The target is a halobacterial output domain-containing protein from Haloarcula, or possibly one domain of it.

Target sequence: MKRPVDPSTPVHIAVKETIAALEDCHPTQLGSLEMVVDGERLDAVLDAPSEELPMLFQYCGYTVSVDDTGTLCVEN

Starting nanobody binder, numbered sequentially along the chain: EVQLLESGGGLVQAGDSLRLSCAASGRIPSNALVGWFRQAPGKEREFVAAIVWSSDLTYYADSVKGRFTISRDNAKNTVYLQMNSLKPEDTAIYYCAAPTIGGLVSVRRADDYDYWGQGTQVTVSS

Backbone model:
Amino acid sequence: MKRPVDPSTPVHIAVKETIAALEDCHPTQLGSLEMVVDGERLDAVLDAPSEELPMLFQYCGYTVSVDDTGTLCVEN
Amino acid sequence: EVQLLESGGGLVQAGDSLRLSCAASGRIPSNALVGWFRQAPGKEREFVAAIVWSSDLTYYADSVKGRFTISRDNAKNTVYLQMNSLKPEDTAIYYCAAPTIGGLVSVRRADDYDYWGQGTQVTVSS
């Protein structure tokens, strides 16, 4: 699943909302994202130099990535 | 602990194809990332391609898009790099690499990869 990240939305929130929609649950029912990735580093990913993108991590059995166009990709 | 072993390098002419293999010893976790990097003499390591083991998500450097294809074979615990339309500029030692499990990884950054193979030489003559 691919979606652009709204600049006004923290990336960690966009991740939780996207996966909660895929799992058909409320975001609070997901495991703690902070146990997997530093939330501040994740939220700063859109400000990273383009050569450092994409960045990816694993969460809730999904591969989550953010690319240099600001697109969030969630796959399993 | 993971050990990576590259093979398939050699001397070819411009326009030829070559397939590199990266055999992993031990089990790579199903959601692991495996990447290929290359290093020409006197240059820094350069990202080439990467694949997420579980999902077939792939990433390519702009310089190789359309010519190189990364793939995997779970039964053989092996990642492949198919290199078509080779150019003299592709001459390098090719390394496969994998990061430590967990955390946020910059796919293109060699420094985010922790396990490295010994490398295999690819030489493309004109």

Every structure here was modelled, and every verdict on binding is a prediction drawn from the modelled interface, not a measurement.

Trial 1 combined Ser55→Glu, Gly103→Phe and Leu104→Gly, and was a predicted loss for binding. In CDR3 of the binder, Leu104 had nestled among the target's Val37, Arg41, Leu42, Met55, Leu56 and Phe57. Glycine offered only a backbone hydrogen bond to the target's Val36. The new Phe103 reached the target's Met35 and Val36, but probably could not make up for an emptied hydrophobic pocket. The starting design remained the template, the best design so far and the basis for the next trial.

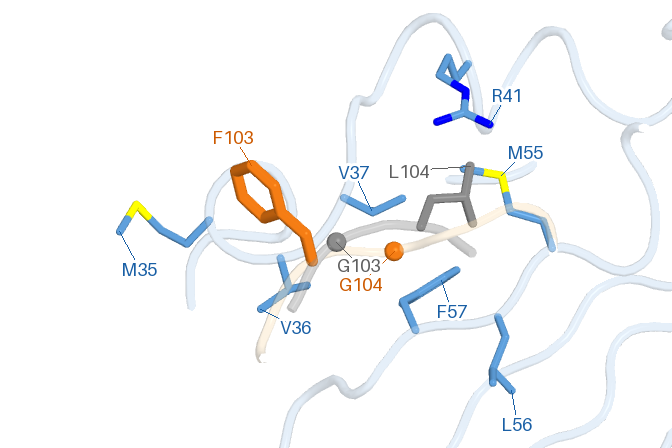
Leu104→Gly and Gly103→Phe near the target's Val36, Arg41 and Phe57, with old side chains in gray, new ones in orange and target residues in blue. Here and below, any dashes link polar atoms that lie close in one sampled model; the description keeps to bonds found in a majority of the models.

In trial 2, the variant carrying Ser55→Thr, Gly103→Ile and Leu104→Glu had reduced predicted affinity. Glu104 formed a salt bridge with the target's Arg41 but gave up the contacts with Leu42, Met55, Leu56 and Phe57. An ion pair seemed a poor exchange for burying a hydrophobic side chain. Thr55 met the target's Glu75, while Ile103 only grazed its Leu56.

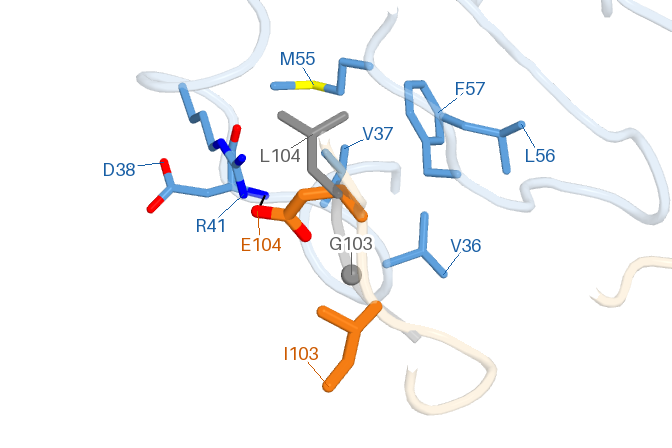
Leu104→Glu and Gly103→Ile beside the target's Val37, Arg41 and Leu56.

With Leu33→Tyr, Leu57→Phe, Tyr59→Leu and Val107→Met in trial 3, modelled binding appeared greatly diminished. The binder's Tyr59 and Val107 had each covered both Pro54 and Leu56 of the target, whereas Leu59 kept only the proline and Met107 only the leucine. In CDR2, Phe57 lost its predecessor's fit against the target's Thr63 and Glu75. All the new side chains were largely hydrophobic, which suggested that shape mattered as well.

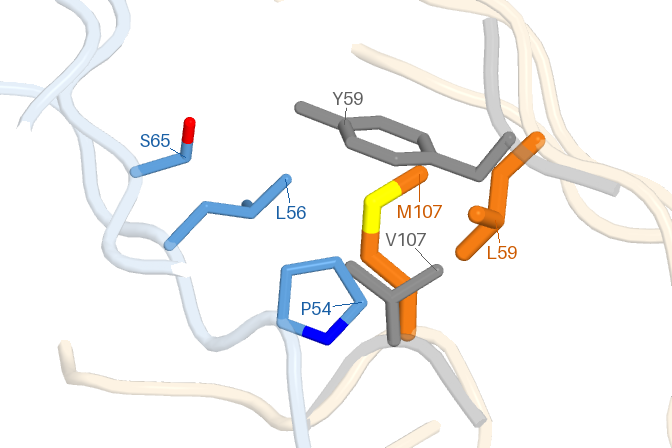
Val107→Met and Tyr59→Leu by the target's Pro54, Leu56 and Ser65.

Trial 4, with Tyr59→His, Leu104→Asp and Ser106→Met, was a computed loss for binding. Asp104 paired with the target's Arg41 but no longer reached Leu42 or Leu56, and His59 also lost the target's Leu56. Met106 made broader contact than serine, at the price of a hydrogen bond to the backbone of the target's Glu52. Placing a carboxylate among nonpolar residues was probably costly, since it must shed water to get there.

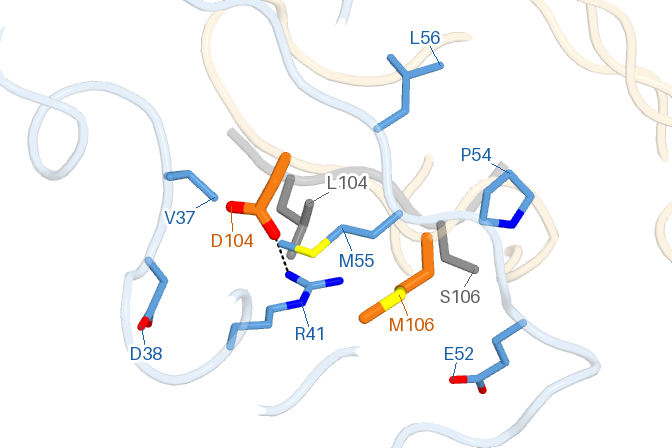
Leu104→Asp and Ser106→Met near the target's Arg41, Glu52 and Met55.

The trial 5 variant, Ser55→Thr with Pro99→Val and Val105→Ile, had enhanced predicted affinity. Ile105 preserved the backbone hydrogen bond to the target's Leu56 and added side-chain contact with it. Like valine, isoleucine is β-branched and suits an extended backbone. Thr55 settled against the target's Glu75 and Asn76.

Val99 made no lasting contact, but nearby Ile101 now lay across the target's Leu56, Phe57 and Gln58, perhaps because removing the proline let CDR3 rearrange. The binder's Asn31 lost a hydrogen bond and Leu104 lost some contact. No substitution could be credited alone, and all three entered the template.

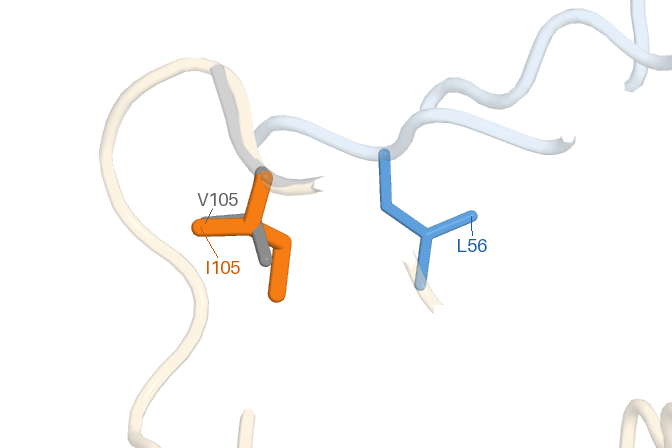
Val105→Ile next to the target's Leu56.

In the presence of Leu57→Met, Arg109→Leu and Ala110→Thr, in trial 6, modelled binding appeared enhanced. The binder's Leu57 had been touching only the target's Glu75, whereas Met57 spanned Thr63, Cys73 and Glu75. A flexible, unbranched side chain may have lain more easily along these strands. Leu109 met the target's Glu52, where arginine had by then lost steady contact, and Thr110 stayed clear of the interface. This variant became the template.

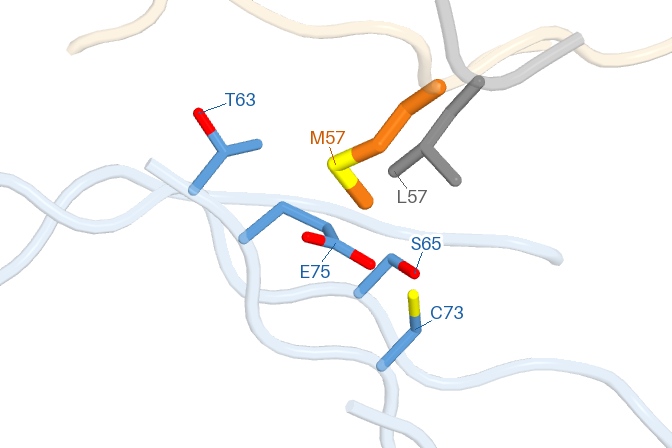
Leu57→Met with the target's Thr63, Cys73 and Glu75.

Trial 7 introduced Thr58→Arg, Thr100→Ile and Asp114→Lys, which together were predicted to be binding-neutral. None of these positions held steady contact with the target before or after, which probably explained why even a charge reversal was tolerated. The template was kept.

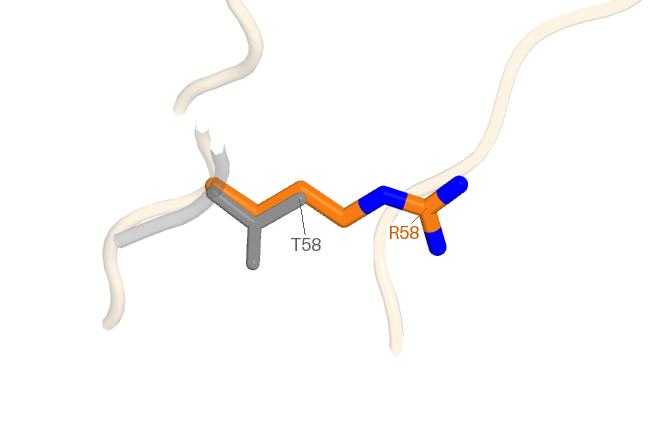
Thr58→Arg, with no target residue near enough to be drawn.

In trial 8, the variant with Thr55→Arg, Ile105→Tyr and Val107→Arg had sharply reduced predicted affinity. The complex could not be modelled reliably, so the new contacts were unknown. In the template, Ile105 and Val107 had bonded through their backbones to the target's Leu56 and Pro54, and Thr55 had rested against its Glu75 and Asn76. Much longer side chains may not have fitted these sites.

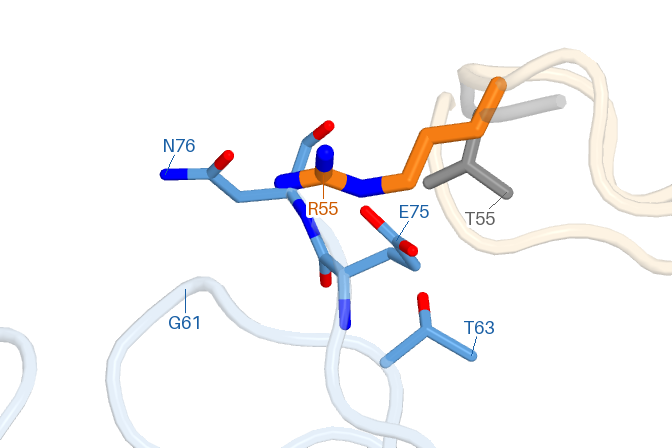
Thr55→Arg near the target's Thr63, Glu75 and Asn76, with the variant overlaid on the template's pose.

With Asn31→Ser, Ile101→Gln, Leu104→Tyr and Ile105→Val in trial 9, computed binding appeared much diminished. Polar Gln101 abandoned the target's Leu56, Phe57 and Gln58. Tyr104 hydrogen-bonded to the target's Arg41 but lost Leu42 and Val45, as though its ring could not sit as deeply as leucine. Ser31 and Val105 retained their predecessors' contacts, making positions 101 and 104 the likelier causes.

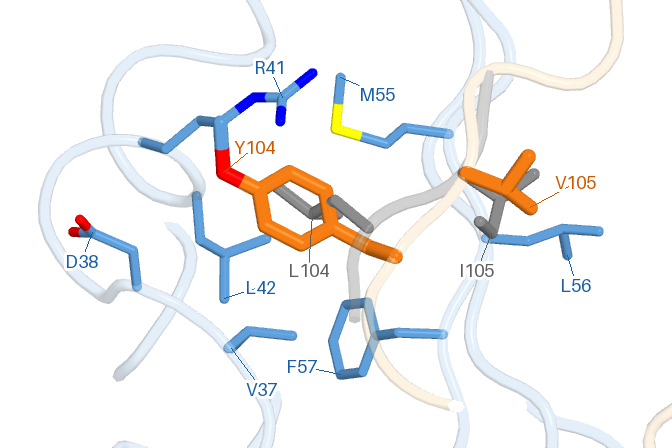
Leu104→Tyr and Ile105→Val among the target's Arg41, Leu42, Leu56 and Phe57.

Trial 10 joined Gly103→Ser, Leu104→Tyr and Leu109→Pro, and was a large predicted loss for binding. Tyr104 again missed the target's Leu42 and Val45, and this time Phe57 too. Ser103 made only glancing contact, and Pro109 left the target's Glu52. Tyrosine's poor showing with different companions strengthened the inference that the pocket needed more than a large side chain.

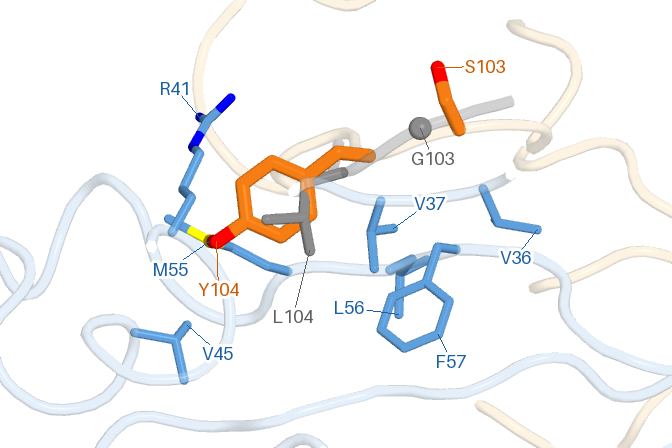
Leu104→Tyr and Gly103→Ser near the target's Val37, Arg41, Val45 and Met55.

The trial 11 variant, bearing Ser54→Gly, Gly102→Asp, Asp111→Ser and Asp112→Thr, had enhanced predicted affinity. None of the new residues touched the target steadily, and the old ones had at most brushed it. The binder's Leu104 regained a backbone hydrogen bond to the target's Arg41 while losing Val45. These contacts did not clearly explain the gain, though an effect on loop shape was possible. All four substitutions joined the template.

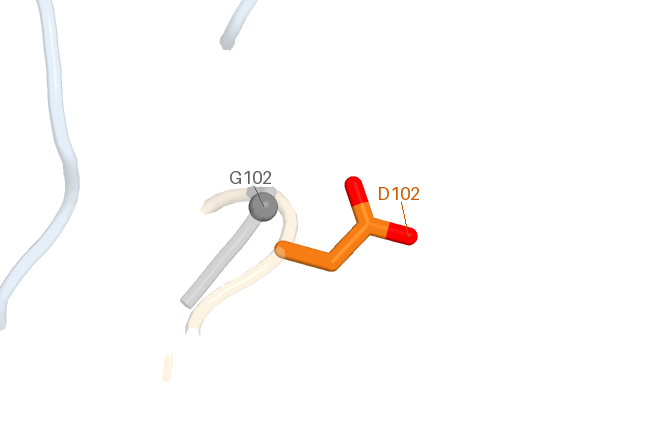
Gly102→Asp, with no target residue close enough to appear.

In the presence of Leu33→Thr, Ile101→Ser, Gly103→Pro and Val107→Ile, in trial 12, modelled binding appeared strongly diminished. In CDR1, Thr33 scarcely reached the target's Leu56, and Ser101 lost that residue along with Phe57 and Gln58. Ile107 kept valine's contacts. Uncovering the target's Leu56 was a plausible cause. Proline may also have distorted the loop, since neighbouring Leu104 slipped away from the target's Leu42.

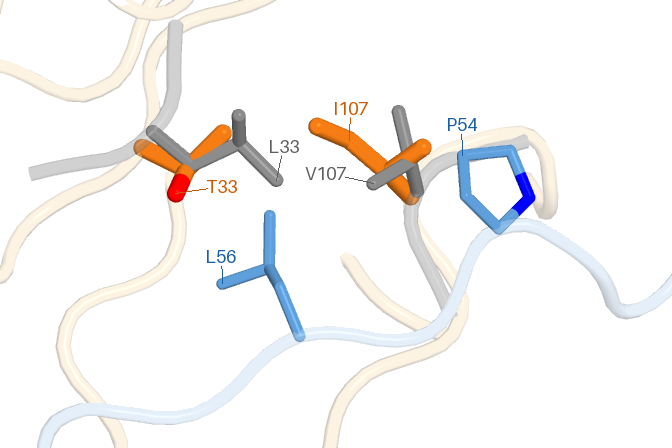
Val107→Ile and Leu33→Thr beside the target's Pro54 and Leu56.

Trial 13, with Tyr59→Phe, Leu104→Gly and Val107→Arg, was a major computed loss for binding. Gly104 left the pocket empty. Arg107 lost both the backbone hydrogen bond to the target's Pro54 and the close fit against Pro54 and Leu56, so two likely anchors of CDR3 went at once. Phe59 stayed against the target's Leu56 and Ser65, but lost Pro54 and had no hydroxyl to bond with Ser65.

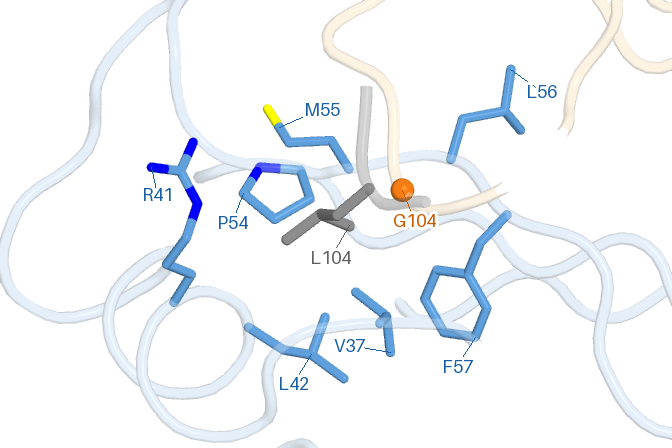
Leu104→Gly amid the target's Arg41, Leu42, Met55 and Phe57.

In trial 14, the variant with Asn31→Gln, Tyr59→Trp, Ser106→Phe and Arg108→Phe had greatly reduced predicted affinity. Phe106 lay against the target's Arg41, Glu52 and Met55 but could not reproduce serine's hydrogen bond to the Glu52 backbone. The binder's Leu104 lost its own hydrogen bond to the target's Arg41 and its contact with Leu42, suggesting that the new ring had nudged it aside. Trp59 and Phe108 both still met the target's Pro54, though Trp59 made no bond to Ser65.

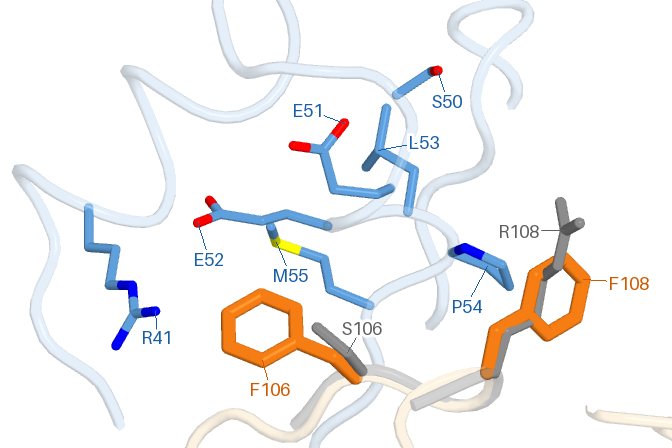
Ser106→Phe and Arg108→Phe near the target's Arg41, Glu52, Pro54 and Met55.

With Thr55→Met, Leu104→Lys and Ile105→Asp in trial 15, modelled binding appeared severely diminished. Lys104 brought a positive charge close to the target's Arg41 and lost Leu42 and Phe57. Asp105 kept the backbone bond to the target's Leu56 but not the side-chain contact. Repulsion and lost hydrophobic burial probably outweighed the extra reach of the binder's Met55 to the target's Thr63.

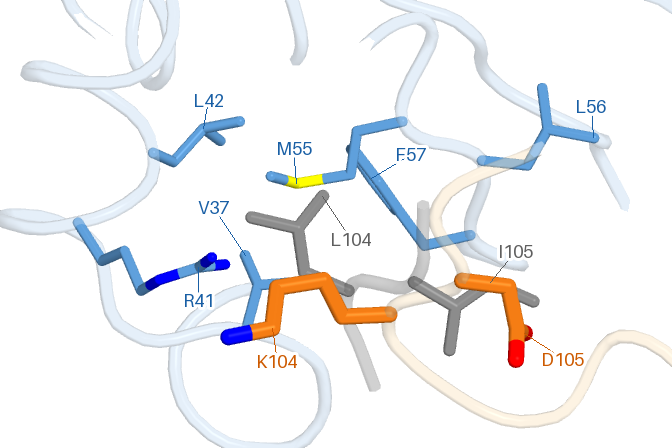
Leu104→Lys and Ile105→Asp by the target's Arg41, Leu56 and Phe57.

Trial 16 combined Ser30→Arg, Tyr59→Phe and Arg108→His, and was predicted to be binding-neutral. Phe59 covered the target's Pro54, Leu56 and Ser65 without tyrosine's hydrogen bond, implying that the ring mattered more than the hydroxyl. His108 touched the target's Pro54 as arginine had, and Arg30 merely skimmed its Gln58 and Asn76. The template stayed unchanged.

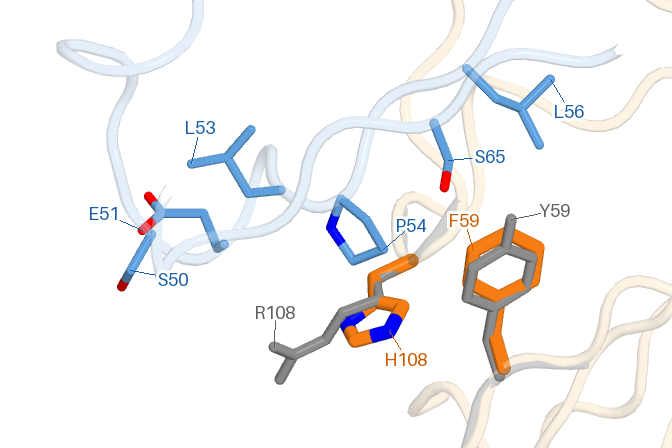
Tyr59→Phe and Arg108→His around the target's Pro54, Leu56 and Ser65.

The trial 17 variant, Met57→Lys with Tyr59→His and Leu104→Val, had far lower predicted affinity. Lys57 lost the target's Thr63 and Cys73 and came near the like charge of its Lys2. His59 kept only the target's Pro54. Val104 preserved much of leucine's contact but fell short of the target's Leu42, hinting that even a slightly shorter side chain underfilled the pocket.

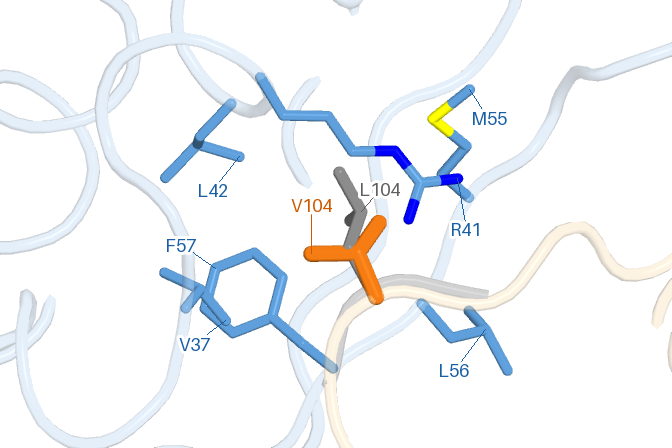
Leu104→Val with the target's Val37, Arg41, Leu42 and Phe57.

In the presence of Leu33→Val, Thr55→Ile, Gly103→Pro and Leu104→Thr, in trial 18, computed binding appeared greatly diminished. Thr104 hydrogen-bonded to the target's Arg41 but, like valine, missed Leu42. Val33 had little contact left with the target's Leu56, and Pro103 touched the target only lightly. Ile55 added the target's Thr63 while the binder's Val52 lost it. Shortening two leucines at hydrophobic sites was the likeliest explanation.

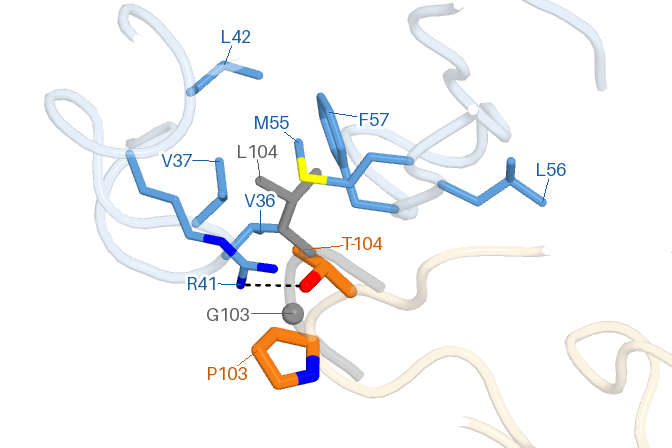
Leu104→Thr and Gly103→Pro near the target's Val36, Arg41, Leu42 and Phe57.

Trial 19, with Val52→Lys, Tyr59→Met, Ser106→Tyr and Val107→Leu, was a large predicted loss for binding. Met59 and Leu107 both let go of the target's Leu56. Tyr106 hydrogen-bonded to the target's Arg41, but serine's bond to its Glu52 backbone disappeared, as did the bond from Leu104 to Arg41. Lys52 extended to the target's Gln58. The added contacts apparently did not repay the disruption of existing ones.

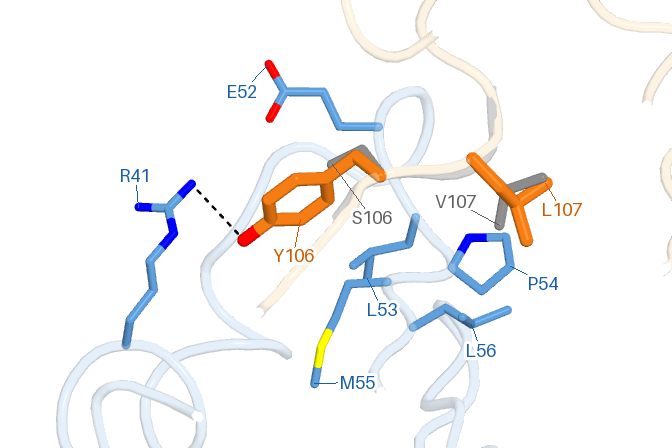
Ser106→Tyr and Val107→Leu beside the target's Arg41, Glu52, Pro54 and Leu56.

The best design overall came from trial 11 and carried the substitutions of trials 5, 6 and 11. Its interface was modelled with confidence, and it was predicted to bind far better than the starting design.

Final binder sequence: EVQLLESGGGLVQAGDSLRLSCAASGRIPSNALVGWFRQAPGKEREFVAAIVWGTDMTYYADSVKGRFTISRDNAKNTVYLQMNSLKPEDTAIYYCAAVTIDGLISVRLTSTYDYWGQGTQVTVSS

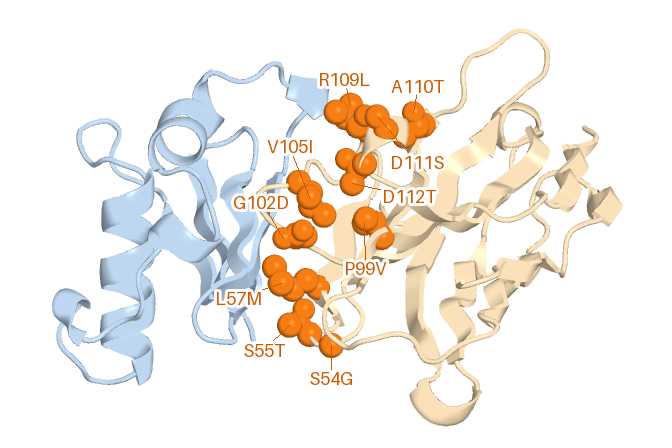
The final complex, with the target in pale blue, the binder in pale orange and side chains that differ from the start as orange spheres.

Because substitutions always came in groups, preferences at single positions remained inferences. Above all, the predictions favored leucine at binder position 104, in the pocket formed by the target's Arg41, Leu42, Met55 and Phe57. Every variant with a shorter, aromatic or charged residue there fared worse, even with a salt bridge to Arg41.

They also favored backbone pairing of the binder's Ile105 and Val107 with the target's Leu56 and Pro54, with a small, hydrogen-bonding Ser106 between them. The target's Leu56 was best covered by hydrophobic side chains: the binder's Leu33, Ile101, Ile105 and Val107, and a tyrosine or phenylalanine at 59. In CDR2, the binder's Val52, Thr55 and flexible Met57 suited the surface formed by the target's Thr63, Cys73, Glu75 and Asn76.

The predictions disfavored bulk at binder position 106, long side chains at 107, shorter or more polar residues at 33 and 101, and positive charge near the target's Arg41 or Lys2. Variants that gave up glycine at 103 also fared worse, though always alongside other suspect changes. Binder positions 30, 58, 100, 108 and 114 appeared to leave more room for variation.